Interviewer: Which surface does this minibinder cover on its target, a DUF2249 domain-containing protein from Pseudomonadota?

Designer: A patch of loops and helix, where prolines and other nonpolar side chains lie among charged ones. The binder meets it mainly with a three-stranded sheet. All structures and binding effects here are computed, not measured.

Interviewer: The target sequence is: MEGSDEILVDARGLAAPEPLERVMDALDTLGPGQTIRLLLHREPFPLYELLAERGYAHATHEDVEGNYVILIRSSHDPTAPPARE

The 94-residue starting binder is: MSKKEVLRVMYKAIEEFLEELAKKEGKSKKDYDYEAAILEKGYGGNAMIAIYIYKGKEPIIFVDITLNKKKGLSKEEIRNIILNALREAYKKIQ

Co-folded model of the target and the binder:
Amino acid sequence: MEGSDEILVDARGLAAPEPLERVMDALDTLGPGQTIRLLLHREPFPLYELLAERGYAHATHEDVEGNYVILIRSSHDPTAPPARE
Amino acid sequence: MSKKEVLRVMYKAIEEFLEELAKKEGKSKKDYDYEAAILEKGYGGNAMIAIYIYKGKEPIIFVDITLNKKKGLSKEEIRNIILNALREAYKKIQ
């Protein structure tokens, strides 16, 4: 049975710096074709700069409940979310 | 000093600032949160600390702090640099 194509990091309700630490741990396990789905109650602006520095792309949307959903993938993966600007 | 030690000093300084901020605004520290990162690529042998302070979902304070990695700054010096930057940013939004 193949593993999931998606790694869920639900950091809603966690105080800094725990959300960033969990994302960084998940990035260490990210393989080809995998995506991290990160859930947060606020938009994590410094994370976007850190992701770009490390060669990751992200796409962010707000769901109907007001959660931020951030999809993270390698910038060089053909299925990765488009890089922000 | 290692990146991990700088991160710990950074987090502790931000937490201290949030306590100050909460007291000044008559709020709970729990009304505030932050995100922070240390960026190193493209900074010419320096590190850049980026800090956002949030009230709920809204970022209310943003600071960029450049540290010269070759300067050998102590924990106390790094703490003071961060706190002063945050305090100065707070003054500008009042």

Each candidate mutates the best binder so far, the reference. Does K27L make a weaker or stronger partner?

Designer: Neither, by prediction, so the reference stays. Position 27 is in a binder loop, where neither lysine nor leucine keeps contact with the target.

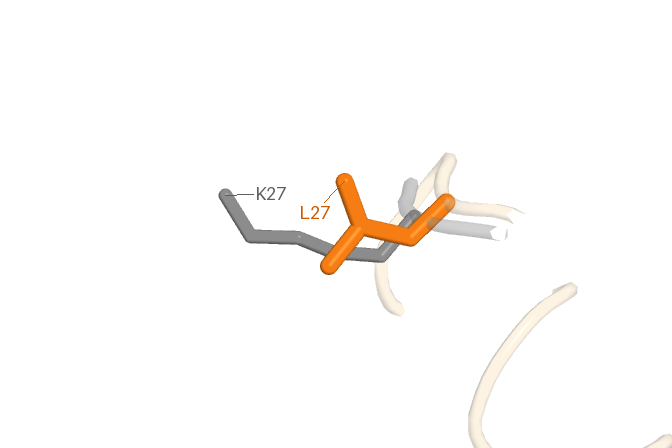
K27L, with no target residue close enough to draw; close-ups show old side chains gray, new ones orange and target residues blue. Here and below, any dashes link polar atoms that lie close in one sampled model; only those that persist from model to model count as bonds in the text.

Interviewer: Would Y11E, in the first helix, bind better or worse?

Designer: Far worse, the prediction says. The binder's Tyr11 rests against the target's Pro17, and with glutamate no reliable pose emerges. Rings stack well on proline, so a flexible, charged replacement probably suits this spot poorly.

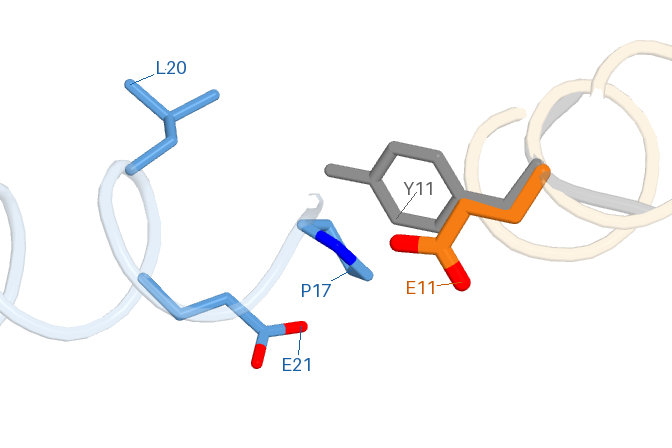
Y11E laid onto the earlier design's pose, beside target Pro17, Leu20 and Glu21.

Interviewer: How would Y34Q with K57L change engagement?

Designer: Predicted engagement weakens sharply, and the binder's placement becomes uncertain. In the reference, first-strand Tyr34 lies against the target's Ala16. Lys57, in a loop, forms a salt bridge with the target's Glu62, hydrogen-bonds to its Gly66 backbone and leans on its Tyr68. Losing either the ring or the charge could be responsible.

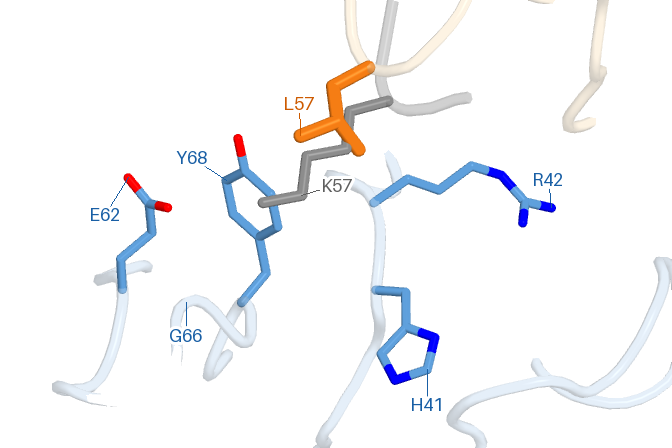
K57L near target Glu62, Gly66 and Tyr68.

Interviewer: True or false: D33Y with E40N boosts affinity.

Designer: False; predicted affinity falls, with no dependable pose. The binder's first-strand Asp33 pairs with the target's Arg42 and hydrogen-bonds to its Ala16 backbone. The binder's loop residue Glu40 bonds to the target's Glu53 through its own backbone, which asparagine could also do. That makes the lost Asp33 charge my suspect, though the pair leaves it unproven.

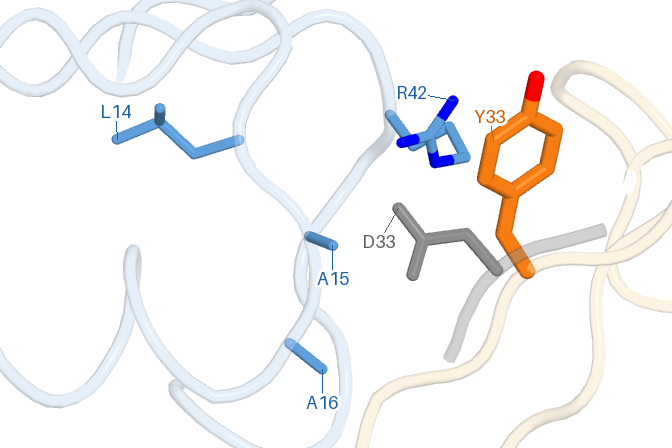
D33Y near target Ala16 and Arg42.

Interviewer: Which binds more tightly, the reference or A36T with Y54F?

Designer: The reference, by a wide predicted margin; the candidate has no trustworthy pose. First-strand Ala36 only grazes the target's Leu20 and Pro46. Second-strand Tyr54 lies against the target's Arg42 and Phe45 and hydrogen-bonds to its Glu43 backbone. Phenylalanine lacks the hydroxyl, and threonine adds a branch, and either might hurt.

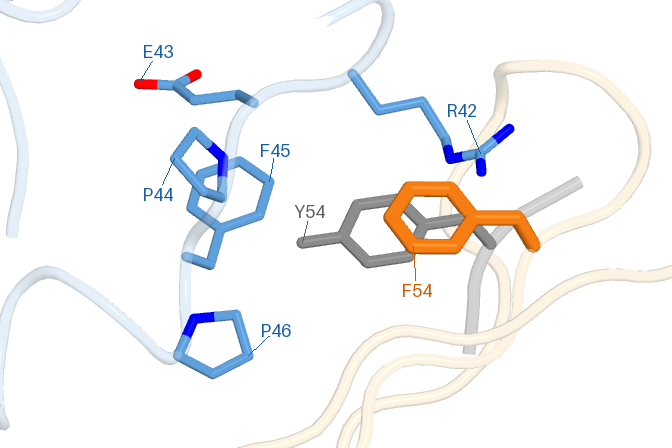
Y54F beside target Arg42, Glu43 and Phe45.

Interviewer: Is E40R with A50Y a weaker or stronger partner?

Designer: Much weaker, it appears from the model, which cannot place it reliably. Second-strand Ala50 just brushes the target's Pro46 and Glu49, so tyrosine may be too bulky there. The charge reversal at binder position 40 could also contribute.

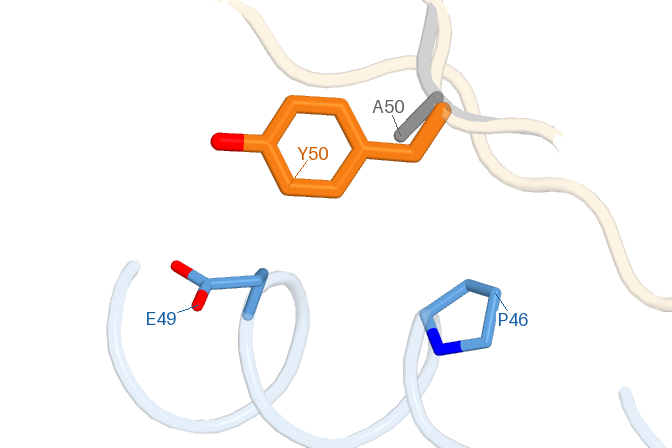
A50Y near target Pro46 and Glu49.

Interviewer: Suppose I'm considering ordering Y34W. Better or worse?

Designer: Far better in predicted binding, and it becomes the reference. Tyrosine reaches the target's Ala16, while tryptophan covers Pro17 too, so its broader ring plausibly buries more nonpolar surface. Nearby, the binder's Glu35 gains a hydrogen bond to the target's Leu47 backbone, although the binder's Asp33 stops nestling against Arg42.

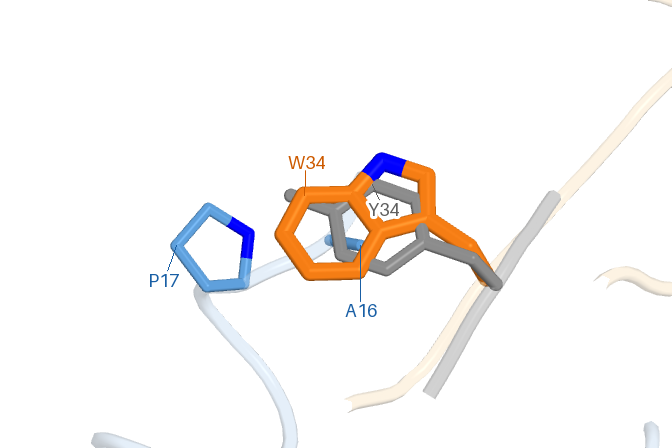
Y34W beside target Ala16 and Pro17.

Interviewer: What do Y11H and K24A together do to engagement?

Designer: They strengthen it in the prediction, and both join Trp34 in the new reference. Histidine keeps a ring against the target's Pro17, as tyrosine does. Position 24, also in the first helix, has no lasting target contact before or after. These contacts don't explain the gain, and neither mutation can claim it alone.

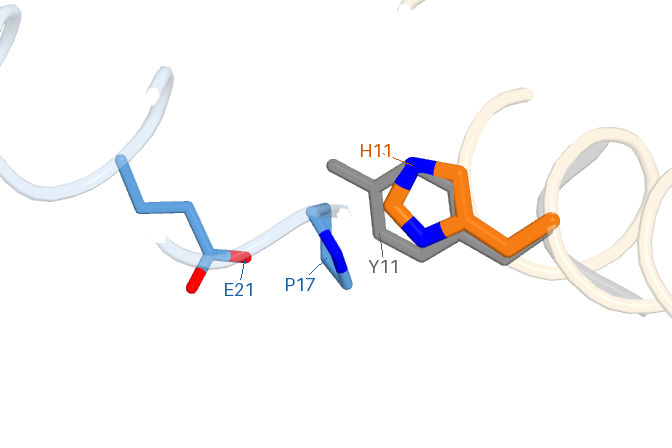
Y11H near target Pro17 and Glu21.

Interviewer: True or false: E35W with K41R raises affinity.

Designer: False; computed affinity drops steeply. First-strand Glu35 lies along the target's Arg42, Pro44 and Pro46, with a salt bridge to Arg42 and that bond to the Leu47 backbone. Tryptophan spreads onto nonpolar target residues, including Pro19, Leu20 and Leu40, but gives up those polar links. In the binder's loop, Arg41 keeps lysine's contacts with the target's Glu53 and adds a bond to its backbone.

Neighbors shift too: the reference's hydrogen bonds from Asp33 to target His41 and from the Trp34 backbone to target Arg42 disappear. I infer that extra nonpolar contact cannot repay the disrupted polar network.

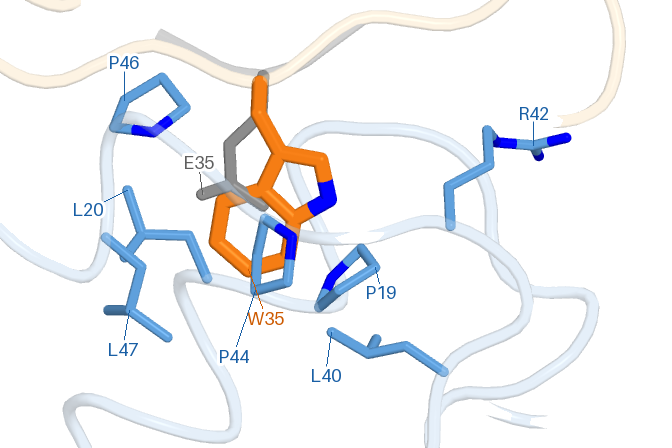
E35W among target Pro19, Leu20, Leu40, Arg42, Pro44, Pro46 and Leu47.

Interviewer: Compare H11Y plus E58K with the reference. Which binds more tightly?

Designer: Their predictions look equivalent, so the reference stands. Either ring at position 11 meets the target's Pro17, and third-strand position 58 makes no persistent contact with either charge. This suggests that histidine has no special advantage over tyrosine.

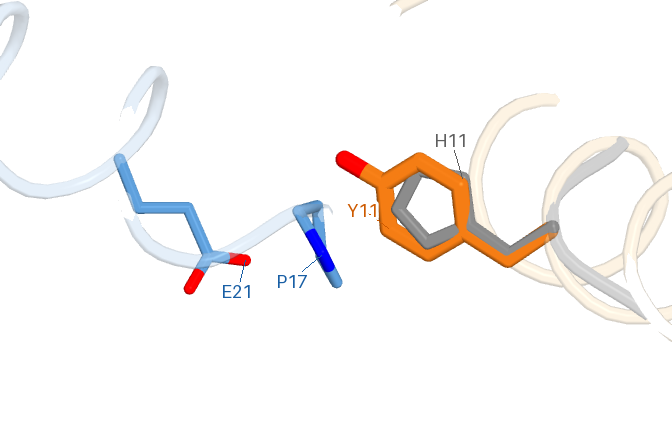
H11Y near target Pro17 and Glu21.

Interviewer: Does E35A with P59W make a weaker or stronger partner?

Designer: A far weaker one, as modelled, without a credible pose. Alanine cannot make the binder Glu35's polar links to the target's Arg42 and Leu47. Meanwhile, third-strand Pro59, which skims the target's Phe45, becomes much bulkier, so the blame may be shared.

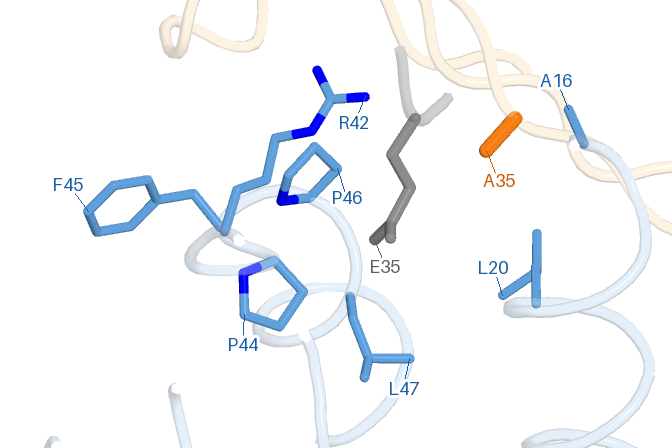
E35A near target Arg42, Pro44, Pro46 and Leu47.

Interviewer: Would I38M with E40I bind better or worse?

Designer: Predicted binding is much worse, yet the local contacts hardly change. First-strand position 38 still only brushes the target's Leu50 and Glu53, and position 40 keeps its backbone bond to Glu53. Farther along, the binder's Glu35 loses its snug fit against the target's Arg42 and Pro44 and its bond to Leu47. The pair may disturb how the strand sits.

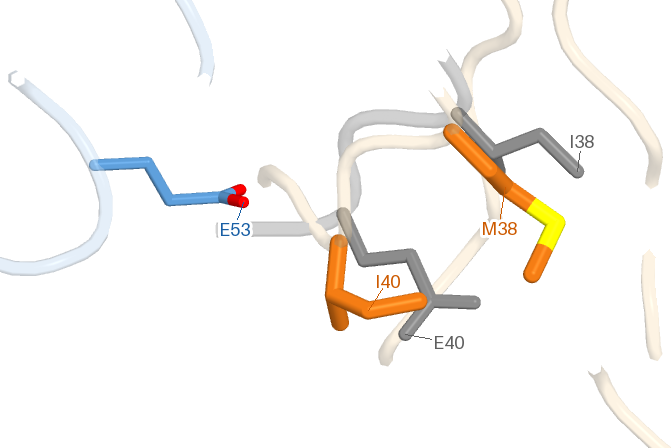
I38M and E40I near target Glu53.

Interviewer: How would D33L with K41N affect engagement?

Designer: It weakens greatly in the model. Leu33 touches the target's Arg42 but loses aspartate's salt bridge to it and hydrogen bond to target His41. Asn41 retains the contacts with the target's Glu53 and adds a bond to its backbone. The binder's Trp34 and Glu35 also lose their hydrogen bonds to target Arg42 and Leu47, respectively. Removing the acid seems the likelier cause, though it isn't isolated.

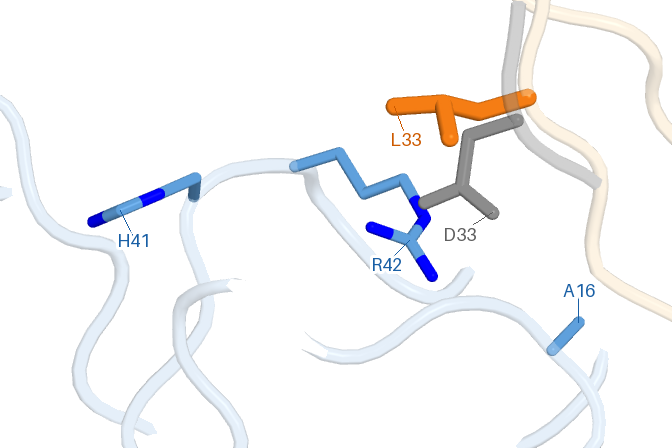
D33L near target Ala16, His41 and Arg42.

Interviewer: True or false: K57R increases affinity.

Designer: False; predicted affinity stays level, and lysine is kept. Arginine reproduces the salt bridge to the target's Glu62, the bond to its Gly66 backbone and the contact with its Tyr68. Either long, positive side chain apparently serves.

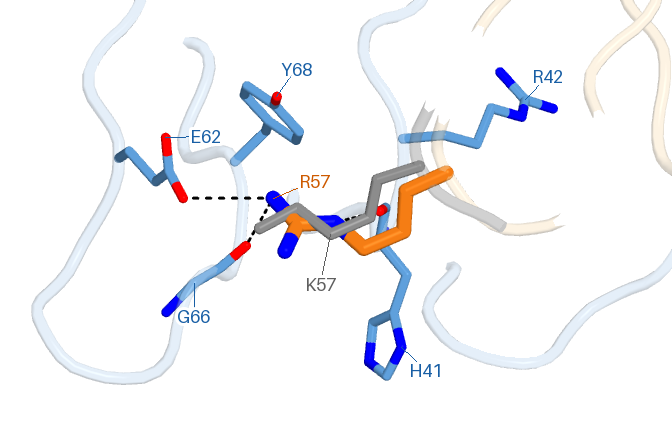
K57R beside target Glu62, Gly66 and Tyr68.

Interviewer: Which holds the target more tightly, E35Q or the reference?

Designer: The reference, by far, in the prediction. Glutamine is nearly glutamate's size, yet the binder no longer finds a convincing pose. Being neutral, it cannot form the salt bridge with the target's Arg42. This single mutation points to the charge itself, consistent with the losses in the alanine and tryptophan candidates.

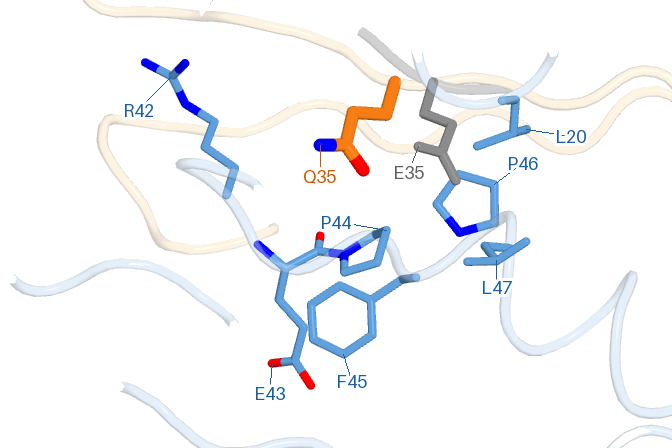
E35Q near target Arg42, Pro44, Pro46 and Leu47.

Interviewer: Is V6L a weaker or stronger partner?

Designer: Apparently neither, going by the model, so valine stays. This first-helix position has no regular contact with the target as either residue.

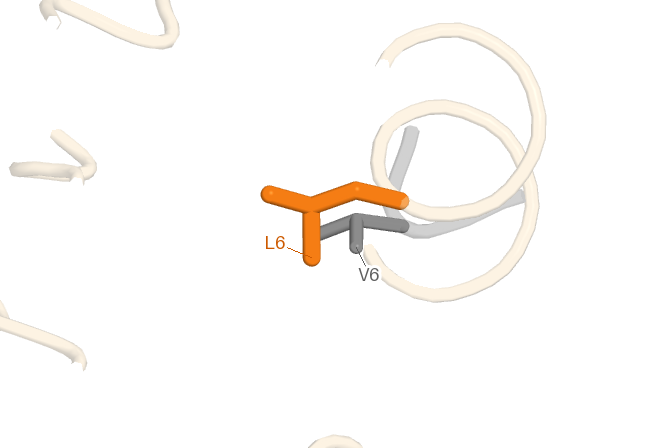
V6L, with no target residue close enough to draw.

Interviewer: If I order K57D, should I expect better or worse binding?

Designer: Expect much worse; the computed pose becomes unreliable. Aspartate puts a negative charge where lysine pairs with the target's Glu62, and is probably too short to reach its Gly66 and Tyr68. With arginine tolerated and the leucine candidate faring badly, this position seems to need a long, positive side chain.

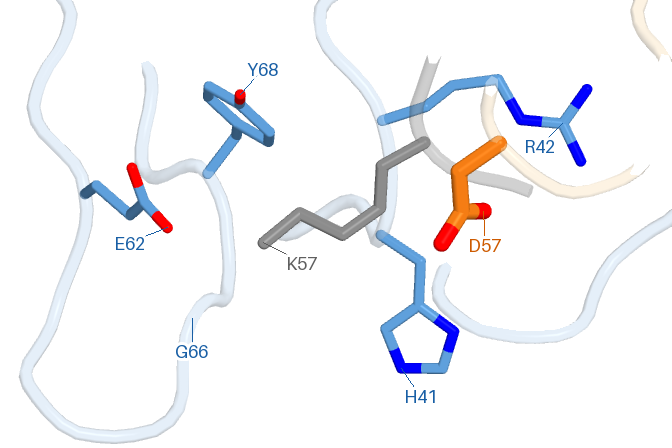
K57D near target Glu62, Gly66 and Tyr68.

Interviewer: How does E35W with Y54F change engagement?

Designer: Predicted engagement falls heavily, with no well-defined pose. The candidate removes both the binder Glu35's charge and the hydroxyl of Tyr54, which in this reference hydrogen-bonds to the target's Glu43 and Phe45 backbones. Losing the charge could be enough, so the hydroxyl's worth remains unsettled.

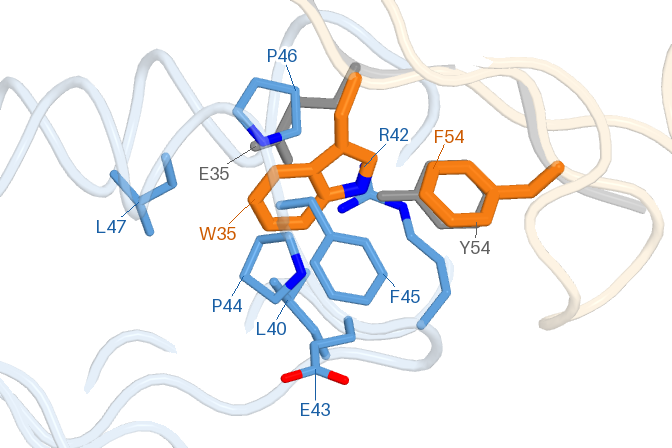
E35W and Y54F laid onto the earlier design's pose, near target Arg42, Glu43, Phe45 and Leu47.

Interviewer: True or false: Y54E improves affinity.

Designer: False; modelled affinity goes down. Tyrosine's contacts with the target's Arg42, Glu43 and Phe45 give way to a backbone hydrogen bond to Arg42. The pose shifts, bringing the binder's Met48 against the target's Pro46 and Glu49, while the binder's Asp33, Trp34 and Glu35 lose some contacts with target His41 and Arg42. Tyrosine probably helps seat the sheet.

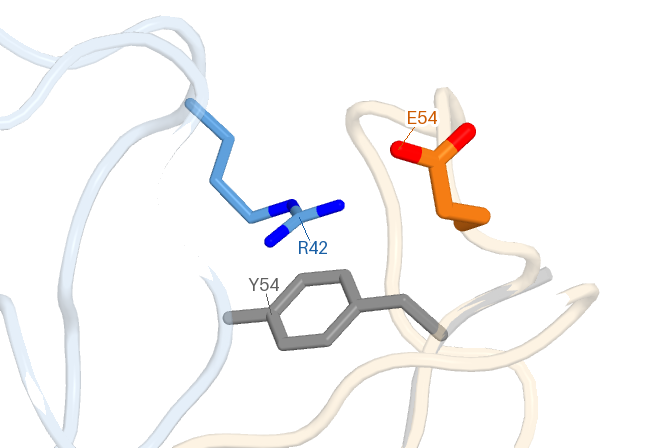
Y54E near target Arg42, with the old binder laid onto the new pose.

Interviewer: Which design comes out best overall?

Designer: The one carrying Y11H, K24A and Y34W. It has a confidently modelled interface and is predicted to bind far better than the starting binder.

Its sequence is: MSKKEVLRVMHKAIEEFLEELAKAEGKSKKDYDWEAAILEKGYGGNAMIAIYIYKGKEPIIFVDITLNKKKGLSKEEIRNIILNALREAYKKIQ

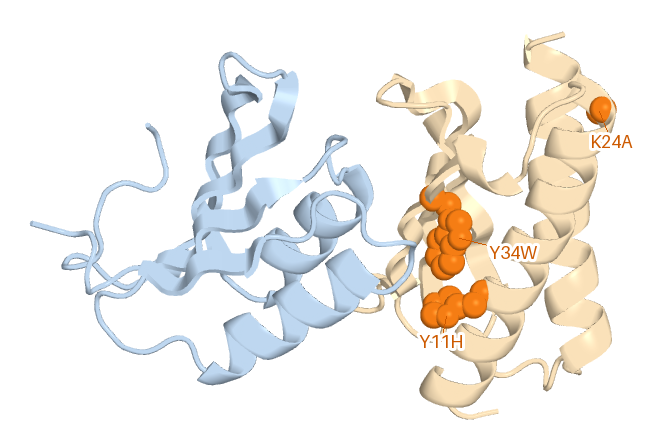
The final complex, with the target pale blue, the binder pale orange and side chains that differ from the start as orange spheres.

Interviewer: What does this target want from a binder?

Designer: The predictions favor rings over the target's Ala16 and Pro17: tryptophan at binder position 34, the clearest single gain, and histidine or tyrosine at 11. They favor acids facing the target's Arg42, above all Glu35 and, less certainly, Asp33. Position 54 prefers tyrosine beside the target's Phe45, and position 57 wants lysine or arginine facing its Glu62.

The binder's Ala37, Leu39 and Tyr52 cover the target helix from Phe45 to Glu53, though no candidate varies them. The backbones of binder positions 40 and 41 bond to that Glu53, but keeping those bonds doesn't guarantee a good prediction.

Avoid neutralizing position 35 or putting acids at 11, 54 or 57. Be wary of added bulk at 36, 50 and 59, although that evidence comes only from paired mutations. Substitutions away from the interface, as at 6 and 27, make little predicted difference.